# Side-chain swaps in a minibinder against 2-amino-4-hydroxy-6-hydroxymethyldihydropteridine diphosphokinase

The target is bacterial 2-amino-4-hydroxy-6-hydroxymethyldihydropteridine diphosphokinase.

Target sequence: MAKAFLSIGTNLGERLENLNDALSGLAASDKIKITNVSSVYETDAVGYEDQAAFLNIAVEIETDFPPVDLLDFCLALELELGRVRLFKWGPRLIDIDVLLYDDVKIDTEKLKIPHPYMKERAFVLIPLIEISPEKSNLVDNPAILEEQGVRKIKNQVNW

Starting binder sequence: MELTEEDAPLVAKLEGADEEGLRAFLEEIKGLAKTYINYGLRDGFDDEELTRDLSRFIEKIDRGEIRTKEEAKAFLRAWRAFAVSSEEVRRSR

Modelled complex:
Amino acid sequence: MAKAFLSIGTNLGERLENLNDALSGLAASDKIKITNVSSVYETDAVGYEDQAAFLNIAVEIETDFPPVDLLDFCLALELELGRVRLFKWGPRLIDIDVLLYDDVKIDTEKLKIPHPYMKERAFVLIPLIEISPEKSNLVDNPAILEEQGVRKIKNQVNW
Amino acid sequence: MELTEEDAPLVAKLEGADEEGLRAFLEEIKGLAKTYINYGLRDGFDDEELTRDLSRFIEKIDRGEIRTKEEAKAFLRAWRAFAVSSEEVRRSR
């Protein structure tokens, strides 16, 4: 089994329930074992500020999926969990991103591992470092961790 | 970008609306469009023209300037163009 890290985010609908549903969906695969889940973190919306704040978690898994198959599974799970139902192009209820897969480096049009923007996003790094403290070595600019408004909330996921 | 058969249920809902229904439809869709723009910003979507075009429709809705079904369809086309392009960026990350 390989070790992988995922970032899961949501800002629509019942946000905690969306996180729980994503974790349950991952756990339903016999090729995935969830080994750690971070606290829930909240970040204010960027852009239009009258939108709900984002909730984010990091998830550590063991998996028999190869990297591209893991990506395909996560994308299929996003579709299964749904979109706002007005039409095909409605916003997703949940985003599931593959951050890391063992020590591999992949740089294709379909998949980039390590995730290309994770080092710029406190809402990814802070939960990740909570569950894997050695990943602090990925932080190039520590200032972003304090400047991007990421806060731990007292709610927790129940999957 | 032209609307397709995939948009038919949404277009049918729009075509069936009276003036009050049109206003309610635009307010609901405006909220979802704002969410989609915010997603693009978080995903690093950098097509300023598509983002500006969709944002201008949001502003027109706020000012009460979208009053016909054809104007509402123009908003849906701008949204579809944004959504298709931003989803391609997400899939490449």

All structures and outcomes here come from a structure prediction model rather than from measurement, so real binding may differ.

## Step 1: Leu10 to Trp and Glu87 to Trp

Swapping the binder's Leu10 to Trp and Glu87 to Trp is predicted to diminish binding, so the starting design stays. Trp10 lies against target Leu86 and Phe87, as the leucine does. In helix 4, Trp87 touches target Trp89 and Arg92 but cannot form the glutamate's salt bridges with Arg83 and Arg92. Losing those charge pairs is a plausible cause, although the effects of the two swaps cannot be separated.

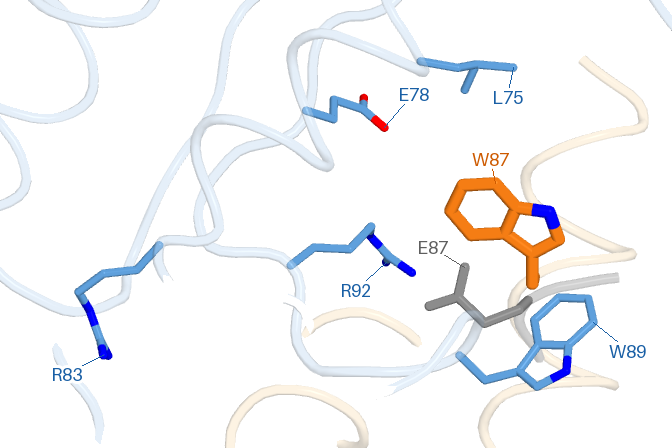
Glu87 to Trp near target Arg83, Trp89 and Arg92, with the old side chain gray, the new one orange and target residues blue. The close-ups each come from a single predicted structure, whose polar contacts are dashed; only those that persist from model to model count as bonds in the text.

## Step 2: Leu32 to Trp and Thr35 to Ser

Changing Leu32 to Trp and Thr35 to Ser in the binder's helix 2 leaves predicted binding about the same. Trp32 keeps target Val84 and Pro91 as neighbours but loses Leu86. Ser35 stays against target Leu12 while giving up Pro91 and the hydrogen bond to Gln51. New contacts nearby, including a hydrogen bond from binder Arg42 to target Asn56, may offset these losses. Neither swap is kept.

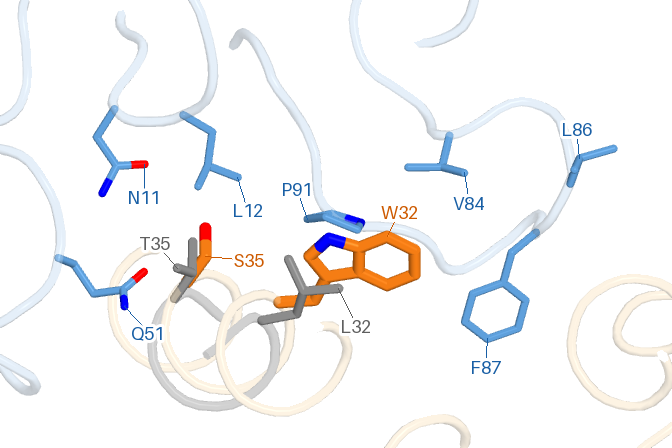
Leu32 to Trp and Thr35 to Ser, with target Leu12, Gln51, Val84, Leu86 and Pro91.

## Step 3: Arg90 to Thr

The swap of binder Arg90 to Thr is predicted to diminish binding greatly, and it is dropped. From helix 4, the arginine forms salt bridges with an acidic cluster on the target, made of Glu78, Asp95 and Asp97. A short, neutral threonine presumably lacks both the reach and the charge for this site. The variant cannot be placed reliably on the target, so its own contacts are unknown.

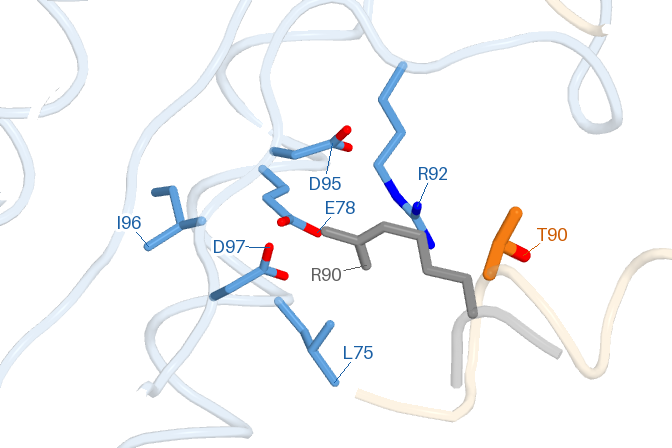
Arg90 to Thr, with target Glu78, Arg92, Asp95 and Asp97.

## Step 4: Arg91 to Leu

Predicted binding hardly changes on swapping binder Arg91 to Leu. This helix 4 arginine only grazes target Glu109 and Lys110, so there is probably little to lose. The leucine finds a hydrophobic partner in target Leu75 without any clear benefit, and the starting sequence remains the best design so far.

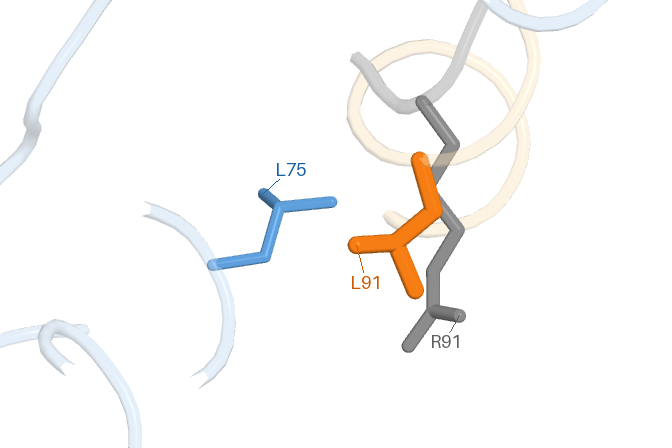
Arg91 to Leu beside target Leu75.

## Step 5: Thr35 to Val

Swapping binder Thr35 to Val has little effect on predicted binding and is not carried forward. Valine has nearly the shape of threonine, with a methyl in place of the hydroxyl. It still touches target Leu12, Gln51 and Pro91 but cannot hydrogen bond to Gln51. Together with step 2, this suggests that the bond is dispensable.

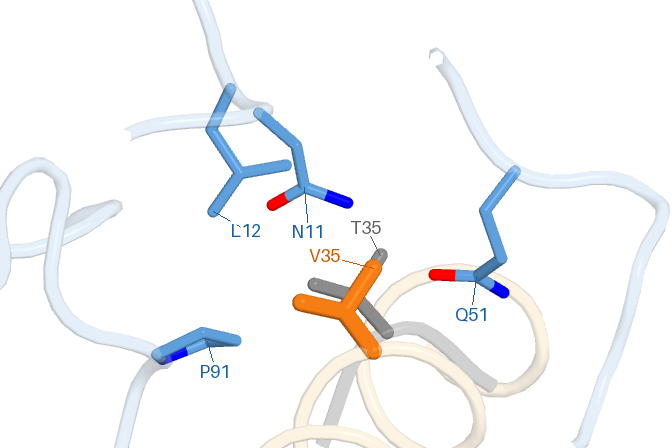
Thr35 to Val among target Asn11, Leu12, Gln51 and Pro91.

## Step 6: Ser55 to Glu

In the binder's helix 3, Ser55 to Glu is predicted to leave binding much as it is. The serine hydrogen bonds to target Tyr48, which the longer glutamate only brushes. Several other binder residues surround that ring, including Ile37 and Ile58, and they may make the bond unnecessary. Ser55 stays.

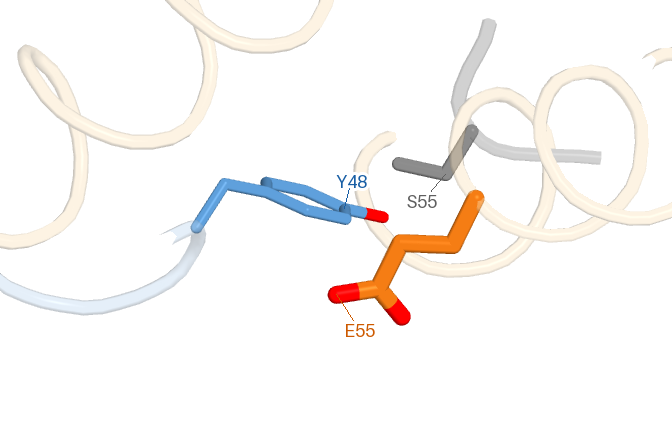
Ser55 to Glu next to target Tyr48.

## Step 7: Ile29 to Met and Arg80 to Lys

Together, the binder swaps Ile29 to Met and Arg80 to Lys are predicted to boost binding, and both enter the best design so far. In helix 2, Ile29 touches target Leu86, whereas the flexible methionine reaches Phe87. In helix 4, Lys80 rests against target Trp89, which the arginine scarcely meets. A better fit around these two aromatic rings may explain the gain, but neither swap can be credited alone.

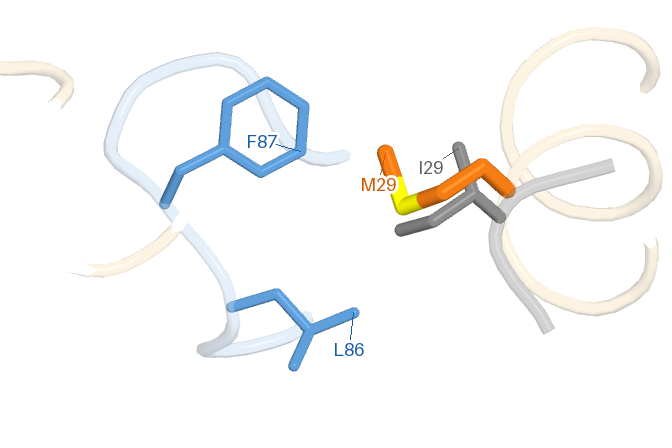
Ile29 to Met, with target Leu86 and Phe87.

## Step 8: Lys34 to Leu

Changing binder Lys34 to Leu is predicted to diminish binding, so the lysine is retained. Both side chains lie against target Tyr48 and Gln51, but only lysine can form the salt bridge with Asp50. One turn along helix 2, binder Asn38 also loses its contacts with target Gly47 and Tyr48, including a hydrogen bond to the Tyr48 backbone. The charge pair may help hold this target loop against the helix.

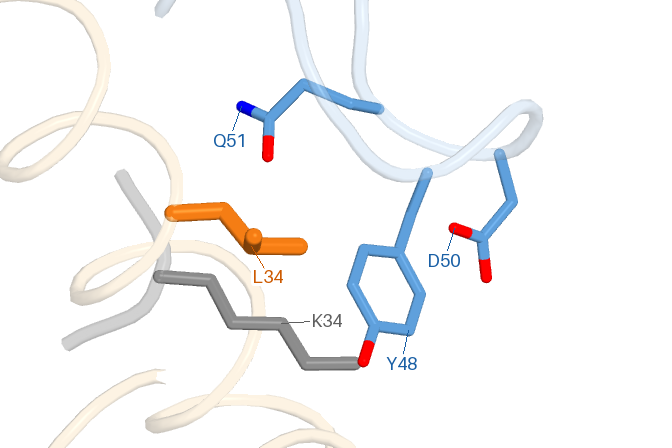
Lys34 to Leu near target Tyr48, Asp50 and Gln51.

## Step 9: Tyr36 to Ala

Swapping binder Tyr36 to Ala makes no clear difference to predicted binding and is not adopted. The tyrosine spreads from helix 2 over target Trp89, Gly90 and Pro91, while alanine only just reaches Pro91. Binder Lys13 and Leu32 gain contacts with target Leu86 and Leu12, respectively, but other contacts disappear. These shifts do not readily explain why so large a ring can be spared.

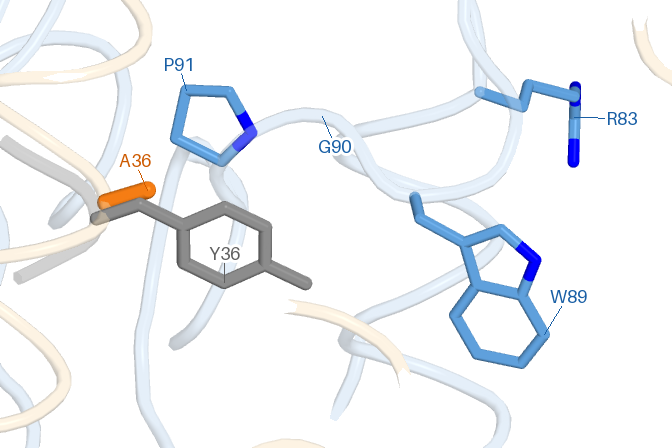
Tyr36 to Ala, with target Trp89, Gly90 and Pro91.

## Step 10: Asp43 to Trp

With binder Asp43 swapped to Trp, predicted binding stays about level. The aspartate, in helix 2, forms a salt bridge with target Arg92 but also sits near the like charge of Asp95. Tryptophan instead meets target His115, Phe123 and Val124, with a backbone hydrogen bond to Arg121. This looks like an even trade of one set of interactions for another, and Asp43 stays.

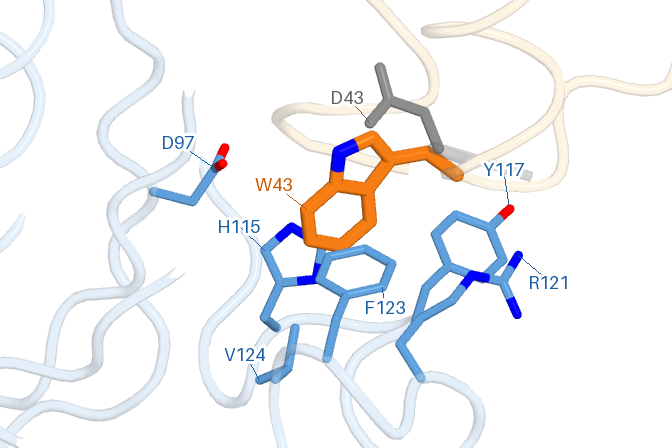
Asp43 to Trp, with the old binder laid onto the new pose near target His115, Arg121, Phe123 and Val124.

## Step 11: Leu10 to Ile

In the binder's helix 1, Leu10 to Ile is predicted to diminish binding and is set aside. Both isomers touch target Phe87, and binder Lys13 and Leu76 even gain contacts on the same target loop, so the contacts do not explain the decline. One possibility is that isoleucine, which branches next to the backbone, suits the helix less well.

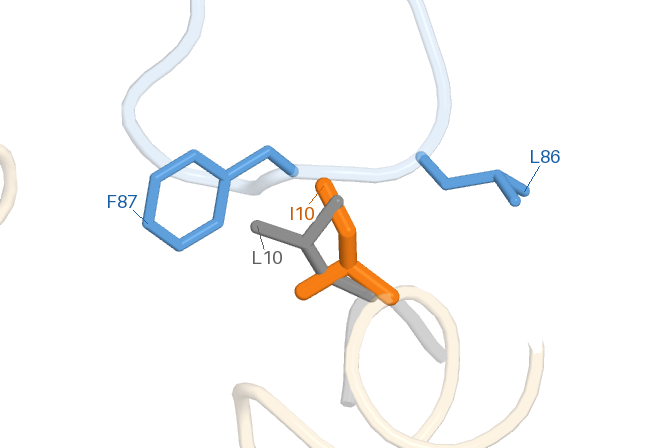
Leu10 to Ile beside target Leu86 and Phe87.

## Step 12: Tyr39 to Gln

Swapping binder Tyr39 to Gln is predicted to boost binding greatly, making this the best design so far. From helix 2, glutamine preserves the tyrosine's hydrogen bonds to target Asn11 and the Arg92 backbone, along with its contacts with Phe54 and Pro91. Unlike the tyrosine, it does not also press against Arg92. A slim, flexible amide probably satisfies the same polar partners with less crowding than a ring.

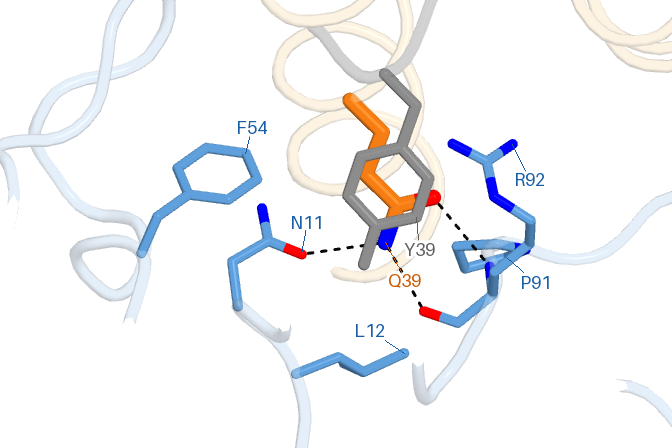
Tyr39 to Gln among target Asn11, Phe54, Pro91 and Arg92.

## Step 13: Gln39 to His

At the same binder position, Gln39 to His is predicted to diminish binding sharply, so glutamine stays. Histidine keeps the hydrogen bond to target Asn11 and the contact with Phe54, but loses Pro91 and the bond to the Arg92 backbone. Its short, rigid ring seems unable to span both polar partners. Since tyrosine does span them, glutamine's advantage probably lies in combining reach with low bulk.

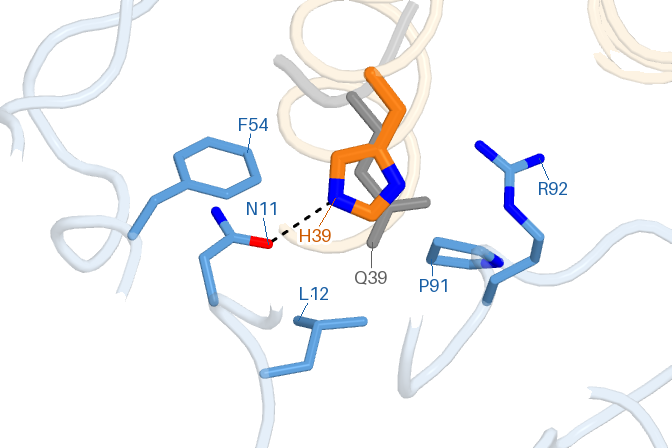
Gln39 to His among target Asn11, Phe54, Pro91 and Arg92.

## Step 14: Lys34 to Met and Arg90 to Glu

The paired binder swaps Lys34 to Met and Arg90 to Glu are predicted to diminish binding severely, and neither is kept. Met34 stays against target Tyr48 and Gln51 but lacks the salt bridge to Asp50. Glu90 pairs with target Arg83, abandoning the arginine's bridges to Glu78, Asp95 and Asp97, which would be expected to repel it. Steps 3 and 8 suggest that both lost positive charges could contribute.

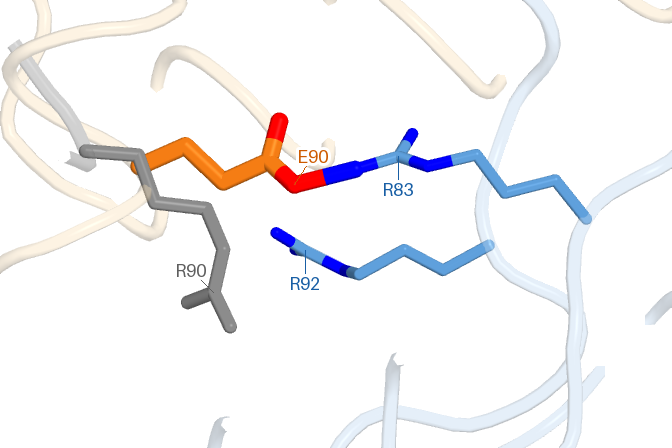
Arg90 to Glu, with the old binder laid onto the new pose near target Arg83 and Arg92.

## Step 15: Glu6 to Leu

Little change in binding is predicted for the swap of binder Glu6 to Leu. The glutamate, in helix 1, forms a salt bridge with target Lys88 and a hydrogen bond to Trp89, whereas leucine only skims Lys88. These polar contacts appear to add little, perhaps because water competes for them. The best design so far keeps Glu6.

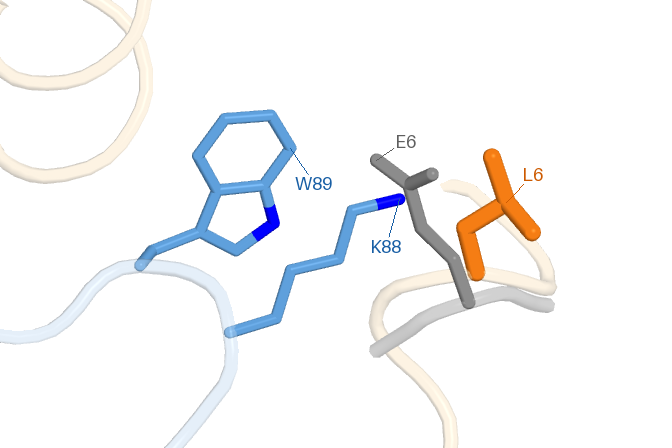
Glu6 to Leu, with target Lys88 and Trp89.

## Step 16: Leu32 to Phe

Changing binder Leu32 to Phe is predicted to diminish binding, and the leucine remains. Leu32 now touches only target Pro91, while phenylalanine also reaches Val84 and Leu86. Meanwhile, binder Glu6 and Leu10 lose contacts with target Trp89 and Leu86, though similar losses are tolerated in step 15. The cause is unclear, and size alone is a doubtful explanation because the pair containing Trp32 is neutral in step 2.

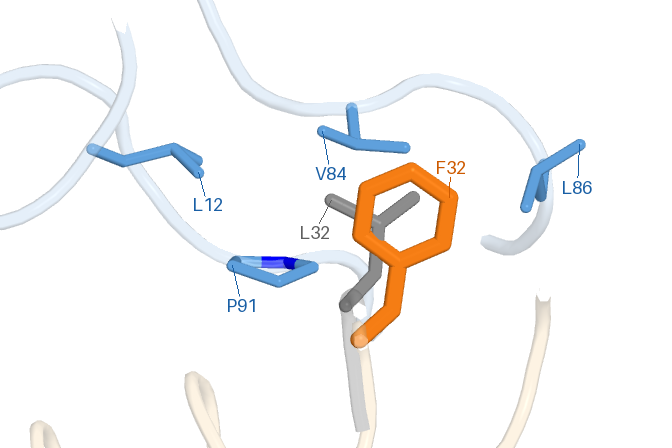
Leu32 to Phe near target Leu12, Val84, Leu86 and Pro91.

## Step 17: Ser92 to His

At the end of the binder's helix 4, Ser92 to His leaves predicted binding essentially unchanged. Either side chain makes only glancing contact with target Glu109 and Lys112, suggesting that the position lies at the fringe of the interface. The swap is not retained.

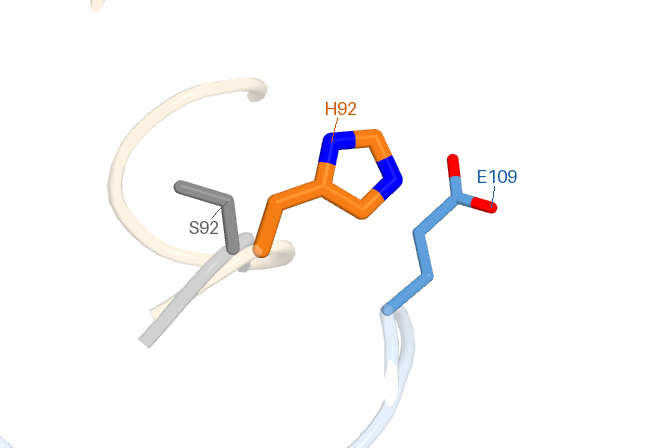
Ser92 to His beside target Glu109.

## Step 18: Leu10 to Lys

Swapping binder Leu10 to Lys is predicted neither to boost nor to diminish binding appreciably, so Leu10 stays. Lysine keeps the contacts with target Leu86 and Phe87, probably through the hydrocarbon part of its side chain. Like leucine, it favors helices and has no branch next to the backbone, which may be why it is tolerated better than isoleucine.

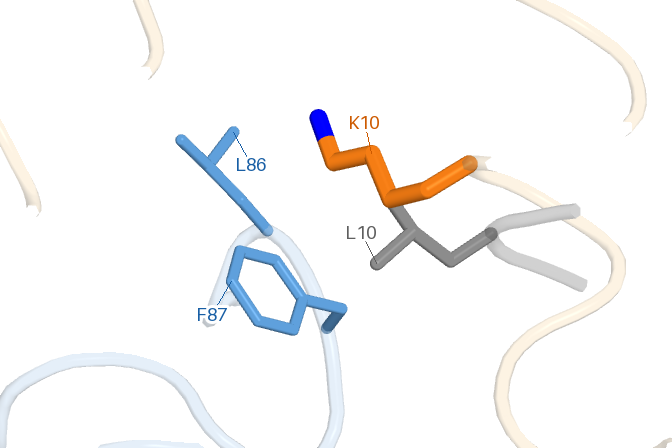
Leu10 to Lys beside target Leu86 and Phe87.

## The best design overall

The best design is the one from step 12, which carries Ile29 to Met, Tyr39 to Gln and Arg80 to Lys. Together these swaps are predicted to boost binding greatly over the start, and the interface is modelled with confidence.

Final binder sequence: MELTEEDAPLVAKLEGADEEGLRAFLEEMKGLAKTYINQGLRDGFDDEELTRDLSRFIEKIDRGEIRTKEEAKAFLRAWKAFAVSSEEVRRSR

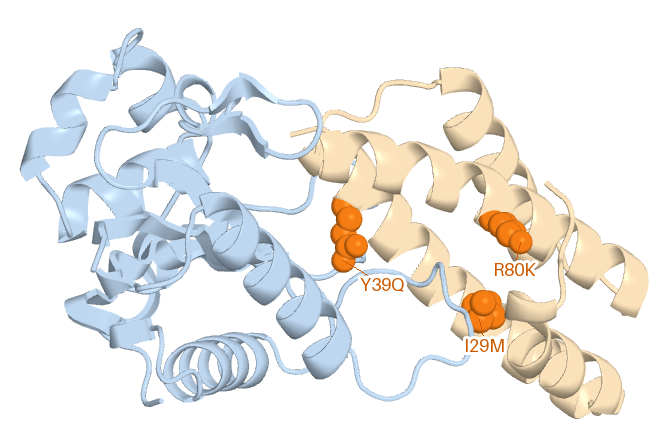
The whole final complex, with the target pale blue, the binder pale orange and the side chains that differ from the start as orange spheres.

## What this target wants from a binder

The predictions favor an interface carried by binder helices 2 and 4, with polar side chains closely matched to their sites. Position 39 does best with glutamine, whose slender amide links target Asn11 and the Arg92 backbone. Position 90 favors arginine, long and positive, facing target Glu78, Asp95 and Asp97. Position 34 favors lysine, which lies along target Tyr48 while pairing with Asp50.

Around the target loop that bears Phe87 and Trp89, the predictions favor binder Met29 and Lys80 as a pair, with leucine or lysine at position 10. Binder positions 6, 35, 36, 43, 55, 91 and 92 tolerate the swaps tried without gaining from them.

The predictions argue against tyrosine or histidine at binder position 39, loss of the positive charge at 34 or 90, isoleucine at 10, phenylalanine at 32, and tryptophans at 10 and 87 together. Extra hydrophobic contact does not reliably boost predicted binding, and the largest gain comes from a smaller side chain that keeps the same hydrogen bonds.